# Varying an antibody Fv against a GIY-YIG domain-containing protein

A tyrosine stands among the lysines and glutamates of a helical surface on the target, a GIY-YIG domain-containing protein. It offers a broad ring for packing and a hydroxyl for hydrogen bonding in otherwise highly charged surroundings.

Target sequence: MYFVYILECVDGTYYTGITNKLRNRIRRHQQGKGAKYTRGRLPVILRYIEICSGKSEALKREYQIKKMKRGEKEYLIKMFDKERMKNSVYPKEL

Starting antibody Fv: VH: QVQLVQSGAEVKKPGASVKVSCKASGYTFTLSRMNWVRQAPGQGLEWMGEINAYDGKAYYDEKFQGRVTMTRDTSISTAYMELSRLRSDDTAVYYCARPDNISPIGLAYWGQGTTVTVSS VL: DIQMTQSPSFLSASVGDRVTITCRASQSIESYLAWYQQKPEKAPKRLIYKASTLDSGVPSRFSGSGSGTEFTLTISSLQPEDFATYYCQQDDKLTRTFGQGTKLEIK

The predicted pose of the binder on its target:
């Protein structure tokens, strides 16, 4: 199981990534041990999670999201916020 | 290709319950919410609620709260809607429907509908 | 909760006409609106999402506009296959709410 995620950086820009260990990956970003882009833009906030069945699907989805304009990414974030408010359960250990 | 195939027509008496099934294929069932929408004869569309196929938790429109139960069986990629204490005005076509993962505003995929007739 | 009101409820038009259907939300839904077409004995079909984005395979004669509380669906040159009932639907709130529908009939 892979995750595609969006982080909001301190400068208001978005970072998109994938991982099979979301909690560990987010922790590494916050510690400045994640991607080069996020190291200079801490703290980061997790804004979006999408669950993918495998790595190949996650990589395709990451590419699609990276090509999105800012307004399109904010739309994904809105839809994710709605899912959380509907008492949806993503892995809480995140 | 996404398909939603619903169970066949039902005839029920007032006071009974009905359980409609919706078998999904062509996508990862647990990664989307299944919605239920009904339409009485000659009337508009009425959203009933949705179930998160991942965790099985449902969210209902308040007018159906207490009479509707939405469930799923992930082993056969099937969602269920059960409506209890049926009345004649529950006569309708019941649809299952889901959003598209890429464009999740609204309901991109619909089942064929299940006619439920409630009569004495 | 939120009410979605369509106008007109019925519309009579001829092939080739330009038609406009209006949808009003009782409170702002930003751009979180979809439009559907439904033919008799058939499930609804989503035409437009995010107020103005056409679904794949939808003819370019269909267009949507608006934000906030007022939205329009426009068919620029009506074709025989466009005679149907049209619904708007908000997707901003935790519930989904459909408009009452607009039946488009051949004149």
């Amino acid at each position: 199981m892979y995750f595609v995620y969006i982080l909001e950086c301190v400068d208001g820009t978005y970072y998109t990534g994938i991982t099979n260990k979301l909690r560990n990956r987010i922790r590494r970003h916050q510690q400045g041990k994640g991607a080069k882009y996020t190291r200079g833009r801490l703290p980061v906030i997790l804004r979006y999670i999408e669950i993918c069945s495998g790595k190949s699907e996650a990589l395709k989805r990451e590419y699609q999201i990276k090509k999105m304009k800012r307004g399109e990414k904010e739309y994904l974030i809105k839809m994710f916020d709605k899912e959380r408010m509907k008492n949806s359960v993503y892995p809480k250990e995140l | 290709q996404v398909q939603l195939v619903q169970s066949g027509a039902e005839v029920k008496k007032p006071g009974a319950s009905v359980k409609v099934s919706c078998k999904a294929s062509g996508y990862t069932f647990t990664l989307s919410r299944m919605n239920w929408v009904r339409q009485a004869p000659g009337q508009g569309l009425e959203w009933m609620g949705e179930i998160n196929a991942y965790d099985g938790k449902a969210y209902y429109d308040e007018k159906f709260q207490g009479r509707v139960t939405m469930t799923r069986d992930t082993s056969i990629s099937t969602a269920y809607m059960e409506l209890s204490r049926l009345r004649s005005d529950d006569t309708a076509v019941y649809y299952c429907a889901r959003p598209d993962n890429i464009s999740p505003i609204g309901l991109a995929y619909w089942g064929q509908g299940t006619t439920v007739t409630v009569s004495s | 909760d939120i009410q979605m009101t369509q106008s007109p409820s019925f519309l009579s038009a001829s092939v080739g006409d330009r038609v406009t259907i209006t949808c009003r939300a009782s409170q702002s839904i930003e751009s979180y609106l979809a439009w559907y077409q439904q033919k008799p004995e058939k499930a609804p079909k989503r035409l437009i999402y995010k107020a103005s984005t056409l679904d794949s395979g939808v003819p370019s004669r269909f267009s949507g506009s608006g934000s906030g509380t007022e939205f329009t669906l426009t068919i620029s040159s009506l074709q025989p296959e466009d005679f149907a009932t049209y619904y708007c639907q908000q997707d901003d709130k935790l519930t989904r709410t459909f408009g009452q529908g607009t039946k488009l009939e051949i004149k």

That tyrosine is target Tyr75. Binder residues are labelled heavy or light and numbered sequentially along each chain, not by an antibody convention. All structures and effects on binding were computed rather than measured, and may be mistaken.

## Step 1. Heavy Arg33→Ser

Engineered into the starting design, heavy Arg33→Ser in CDR-H1 was predicted to loosen binding. A long, positive side chain gave way to a short, neutral one. Neither version could be placed reliably on the target, so no particular contact explained the loss. Arginine stayed.

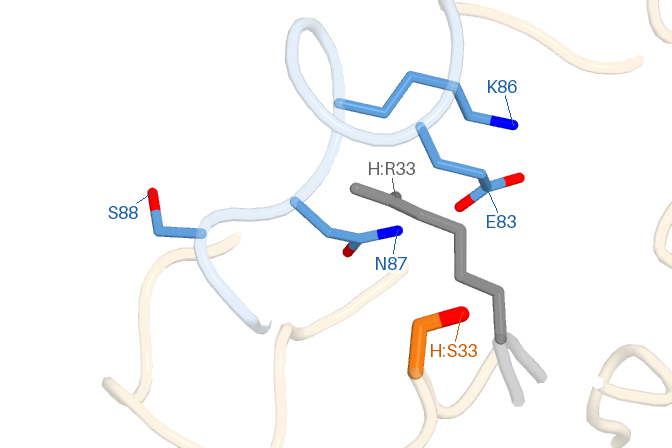
Heavy Arg33→Ser, with the old side chain in gray, the new one in orange, and target Glu83, Lys86, Asn87 and Ser88 in blue. In every panel, a dashed line is a polar contact in that particular model; only those that persist from model to model count as bonds in the text.

## Step 2. Light Tyr32→Ser

With light Tyr32→Ser in CDR-L1, computed binding went down relative to the starting design. Serine kept a hydroxyl but gave up the aromatic ring. The ring may have supplied useful packing, although the binding geometry was uncertain for both designs. The change was dropped.

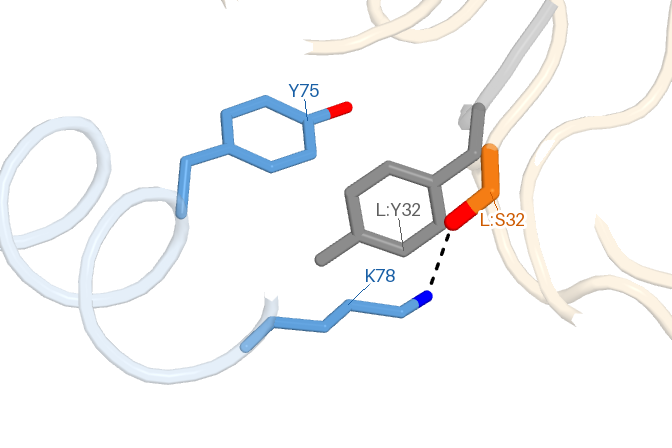
Light Tyr32→Ser with target Tyr75 and Lys78.

## Step 3. Heavy Pro104→Asn

The predicted affinity conferred by heavy Pro104→Asn trailed that of the starting design. Proline restricts the backbone, so a flexible, polar replacement might have relaxed the shape of CDR-H3. No dependable model of the complex was available to check this, and proline was retained.

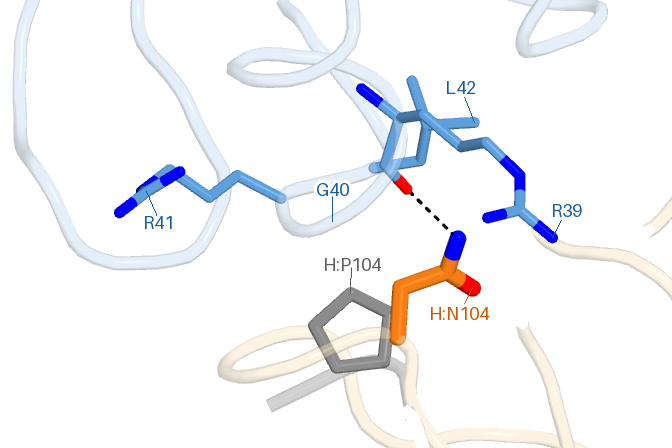
Heavy Pro104→Asn with target Arg39, Gly40, Arg41 and Leu42, the old binder laid onto the new pose.

## Step 4. Light Arg96→Lys

When light Arg96→Lys was made in CDR-L3, the binder was expected to bind about equally well. The exchange conserved the positive charge, which may explain the tolerance, but the contacts remained unresolved. It was not carried forward.

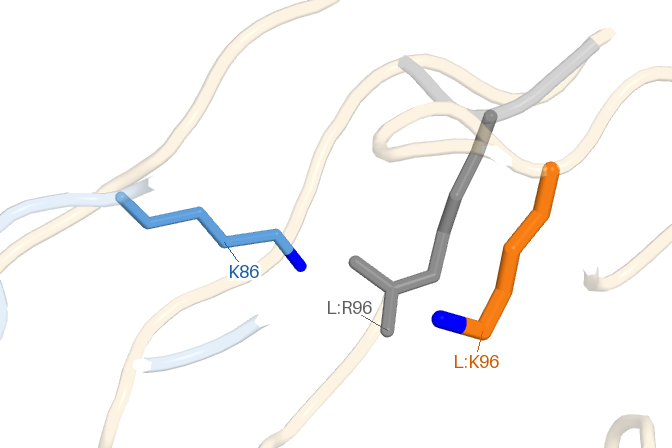
Light Arg96→Lys with target Lys86.

## Step 5. Light Asp92→Tyr

Light Asp92→Tyr, also in CDR-L3, made modelled binding worse. Trading a small carboxylate for a bulky neutral ring could have cost attraction to this lysine-rich target, though neither design had a well-defined placement. The starting design remained the best so far.

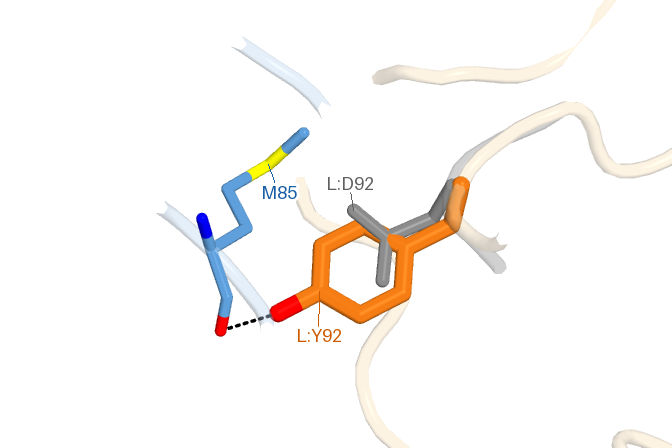
Light Asp92→Tyr with target Met85, the old binder laid onto the new pose.

## Step 6. Heavy Asn52→Arg

Introduced into CDR-H2, heavy Asn52→Arg tightened predicted binding greatly. The binder, previously of uncertain orientation, now took up a defined position in which the arginine formed a salt bridge with target Glu83 and a hydrogen bond to target Tyr90.

Arginine reaches farther than asparagine and ends in a positive group with several hydrogen-bond donors. That combination probably let it anchor the loop to both residues at once. This variant became the best design so far.

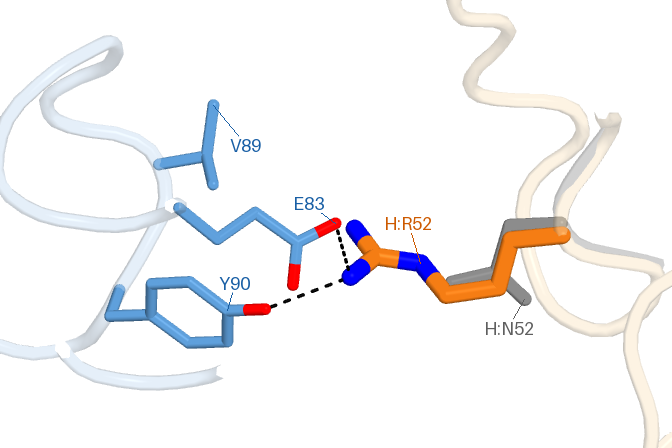
Heavy Asn52→Arg with target Glu83, Val89 and Tyr90, the old binder laid onto the new pose.

## Step 7. Heavy Thr30→His

With heavy Thr30→His in CDR-H1, computed binding fell far below that of the best design so far. Threonine had hydrogen-bonded to target Glu57, and histidine both kept such a bond and packed against that glutamate. Elsewhere, however, heavy Pro104 lost its packing on target Met68. Accommodating the larger ring may have shifted the binder, a reminder that a local gain can accompany a distant loss. Threonine stayed.

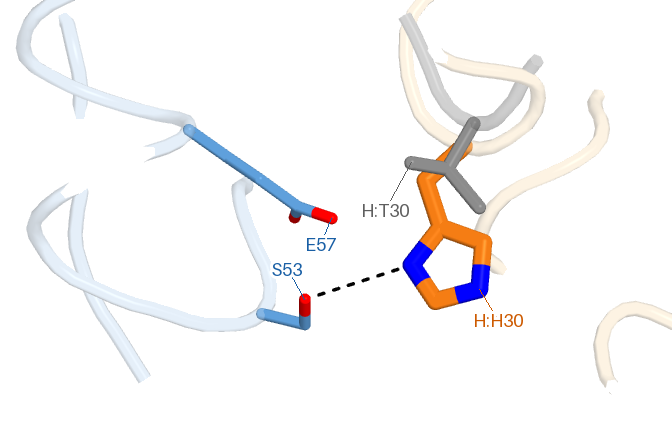
Heavy Thr30→His with target Ser53 and Glu57.

## Step 8. Light Tyr32→Met

The affinity predicted for light Tyr32→Met trailed that of the best design so far by a wide margin. The tyrosine had rested against target Tyr75 and Lys78, whereas with methionine the complex could no longer be modelled with confidence. Neither serine's hydroxyl in step 2 nor methionine's flexible, nonpolar chain had made up for tyrosine, suggesting that the flat ring mattered. The change was discarded.

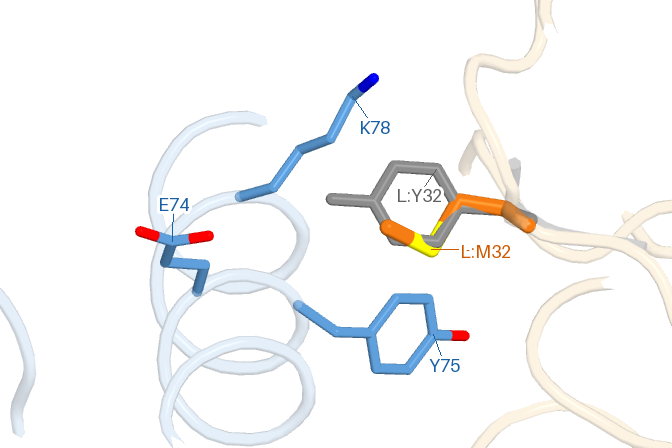
Light Tyr32→Met with target Glu74, Tyr75 and Lys78, the variant laid onto the earlier design's pose.

## Step 9. Heavy Tyr54→Val

When heavy Tyr54→Val was made in CDR-H2, the binder was expected to bind better. Tyrosine had lain against target Ile51, Cys52 and Ser53, where a strand runs into a loop. Valine touched Cys52 and Ser53, and the hydrogen bond from heavy Thr30 to target Glu57 disappeared. These contacts did not account for the gain, although a compact nonpolar side chain may have fitted more easily. Valine was carried forward alongside heavy Arg52.

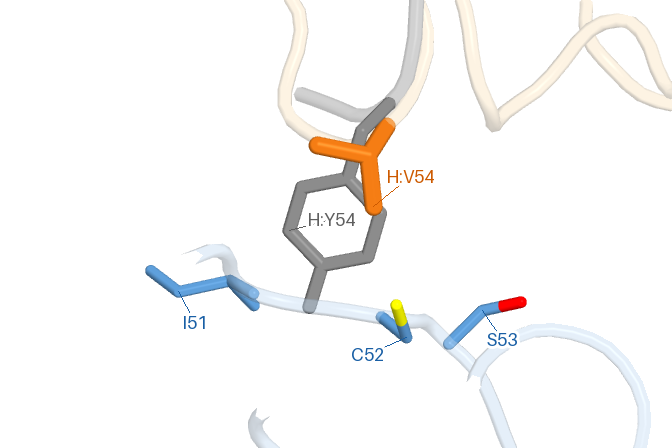
Heavy Tyr54→Val with target Ile51, Cys52 and Ser53.

## Step 10. Light Lys93→Ser

Light Lys93→Ser in CDR-L3 made modelled binding stronger. The lysine had held its positive charge close to target Lys82, while serine only grazed target Met79 and Lys82. New contacts also appeared across the interface: heavy Arg52 packed against target Tyr90, heavy Lys57 against target Asn87, and heavy Tyr59 hydrogen-bonded to that asparagine.

Relief of charge repulsion probably allowed a closer fit, even though serine itself contributed little contact. The change joined the best design so far.

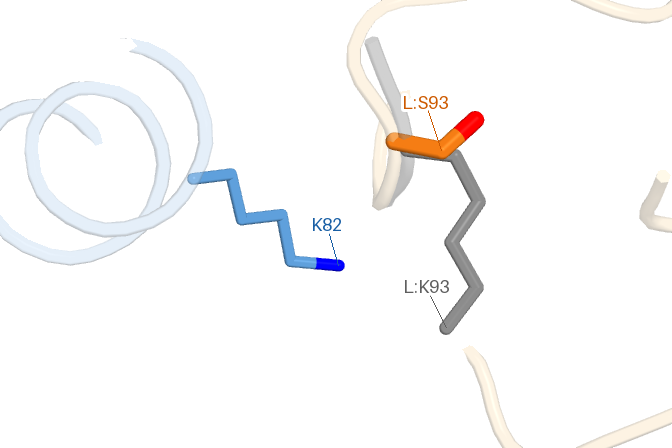
Light Lys93→Ser with target Lys82.

## Step 11. Heavy Leu31→Tyr

Built into the best design so far, heavy Leu31→Tyr in CDR-H1 loosened predicted binding sharply. Leucine had packed against target Glu57 and Arg61. Tyrosine also reached target Lys60 and Gln64 and hydrogen-bonded to the backbone of Glu57.

Meanwhile, heavy Thr28 lost its hydrogen bond to target Lys60, heavy Val54 its packing on target Cys52, and heavy Asn101 its packing on target Gln64. The ring may have acted as a wedge against the helix, displacing its neighbours. Leucine was kept.

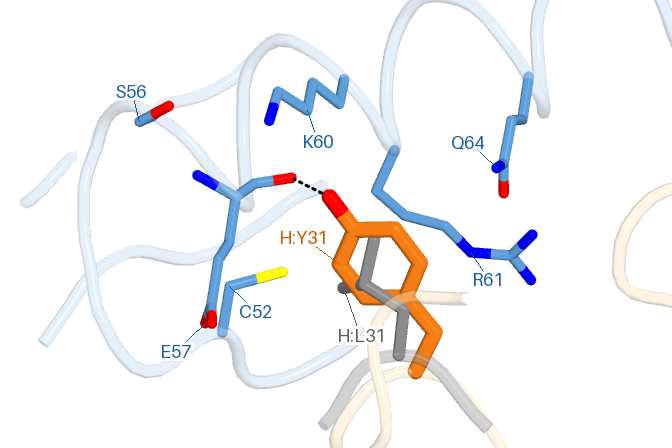
Heavy Leu31→Tyr with target Cys52, Glu57, Lys60, Arg61 and Gln64.

## Step 12. Light Glu30→Asp

With light Glu30→Asp in CDR-L1, computed binding was about level with the best design so far. Both acids formed a salt bridge with target Lys78, whose flexible side chain could presumably adapt to the shorter partner. Glutamate remained in place.

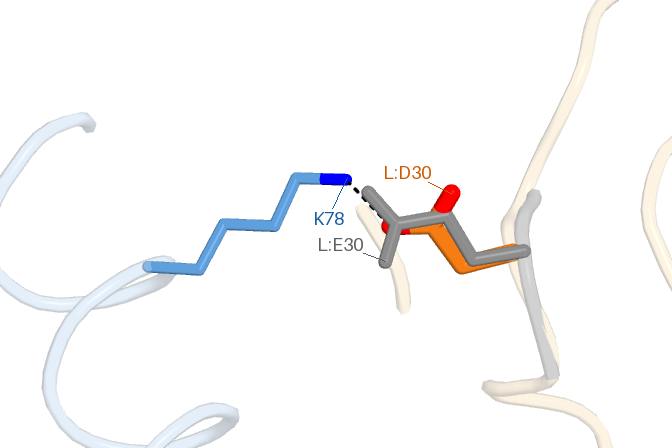
Light Glu30→Asp with target Lys78.

## Step 13. Heavy Arg52→Tyr

The modelled affinity conferred by heavy Arg52→Tyr fell short of that of the best design so far. Tyrosine offered a hydrogen bond to target Glu83 in place of arginine's salt bridge and its contacts with target Tyr90. Heavy Arg33 also lost its salt bridge to Glu83, and heavy Lys57 parted from target Asn87. Since both asparagine and tyrosine ranked below arginine, the position appeared to need positive charge as well as reach. Arginine stayed.

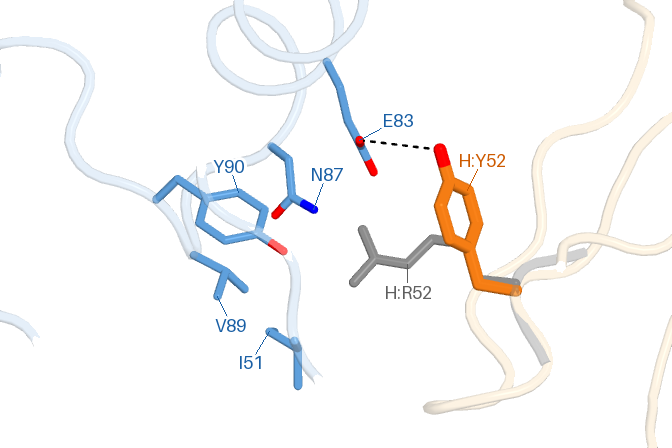
Heavy Arg52→Tyr with target Ile51, Glu83, Asn87, Val89 and Tyr90.

## Step 14. Light Leu94→Trp

When light Leu94→Trp was made in CDR-L3, the binder was expected to bind worse. Leucine had nestled against target Lys82, Glu83 and Lys86, whose side chains have nonpolar stems beneath their charged tips. Tryptophan met only Lys86, and the packing of heavy Arg52 on target Tyr90 and heavy Lys57 on target Asn87 was lost. The indole was probably too large for this patch of helix, and it was not adopted.

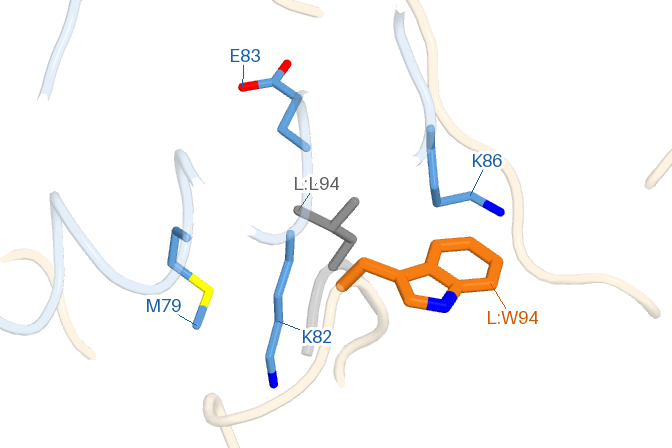
Light Leu94→Trp with target Met79, Lys82, Glu83 and Lys86.

## Step 15. Heavy Asn101→Ser

Heavy Asn101→Ser in CDR-H3 made no appreciable difference to predicted binding. Either residue hydrogen-bonded through its backbone to target Arg61 and packed against target Gln64. A backbone bond can survive a change of side chain, which likely explained the tie. Asparagine was retained.

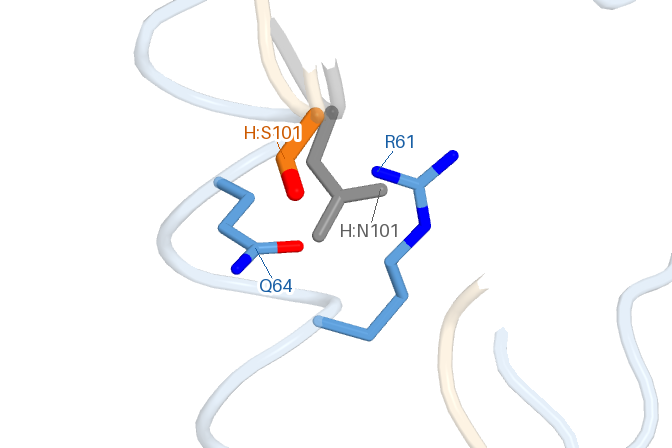
Heavy Asn101→Ser with target Arg61 and Gln64.

## Step 16. Heavy Ile105→Val

Engineered into CDR-H3, heavy Ile105→Val roughly preserved computed binding. Both branched, nonpolar side chains leaned on target Tyr75, so isoleucine's extra carbon seemed to add little. The best design so far was unchanged.

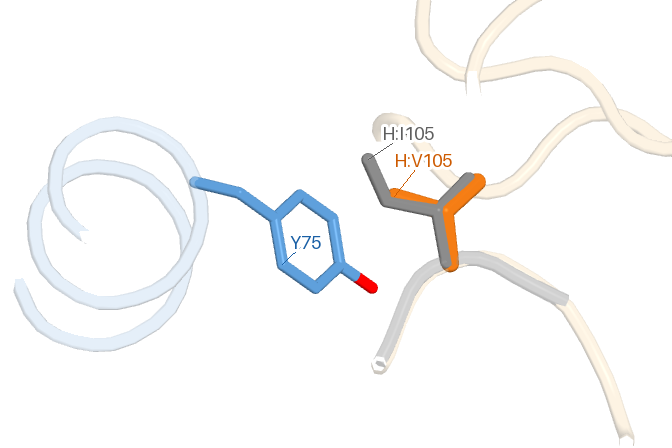
Heavy Ile105→Val with target Tyr75.

## Step 17. Heavy Arg33→His

With heavy Arg33→His, predicted binding went down relative to the best design so far. Arginine had formed a salt bridge with target Glu83, while histidine, shorter and mostly uncharged at neutral pH, made no persistent contact. Together with the serine result in step 1, this suggested a need for a long, positive side chain. Arginine was kept.

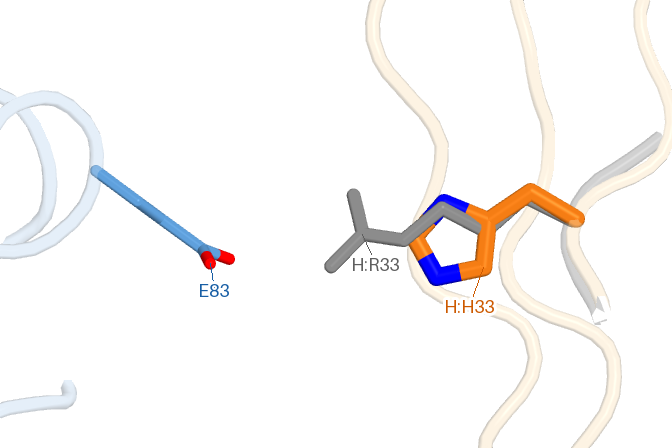
Heavy Arg33→His with target Glu83.

## The resulting design

The best design overall combined heavy Asn52→Arg + heavy Tyr54→Val + light Lys93→Ser. It was predicted to bind far better than the start, through a confidently modelled interface.

Final sequence: VH: QVQLVQSGAEVKKPGASVKVSCKASGYTFTLSRMNWVRQAPGQGLEWMGEIRAVDGKAYYDEKFQGRVTMTRDTSISTAYMELSRLRSDDTAVYYCARPDNISPIGLAYWGQGTTVTVSS VL: DIQMTQSPSFLSASVGDRVTITCRASQSIESYLAWYQQKPEKAPKRLIYKASTLDSGVPSRFSGSGSGTEFTLTISSLQPEDFATYYCQQDDSLTRTFGQGTKLEIK

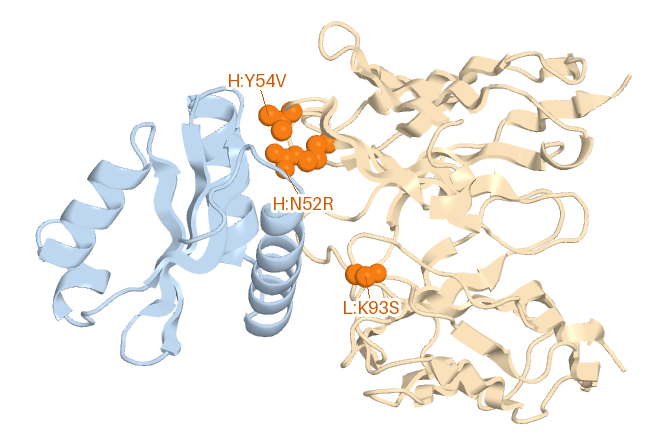
The whole final complex, with the target in pale blue, the binder in pale orange, and side chains that differ from the start as orange spheres.

## What this target wants from a binder

The predictions favored matched charges. Target Glu83 was best served by arginines at heavy 33 and 52, supported by a hydrogen bond from heavy Tyr59. Target Lys78 paired with acids at light 30 and 92, the latter also reaching Lys82, while light Lys50 paired with target Glu72. Beside target Lys82, a small neutral residue at light 93 was preferred to lysine.

They also favored close packing around target Tyr75, supplied by an aromatic ring at light 32, proline at heavy 104, and isoleucine or valine at heavy 105, with light Asp91 adding a hydrogen bond. Elsewhere, modest size was preferred: threonine at heavy 30, leucine at heavy 31 and light 94, and valine at heavy 54, which touched target Ile51, Cys52 and Ser53 in the final model.

The changes to avoid, by these predictions, were removing paired charges, placing a positive charge next to target Lys82, giving up the ring at light 32, and adding bulky rings at heavy 30, heavy 31 or light 94, where they came with lost contacts elsewhere in the interface.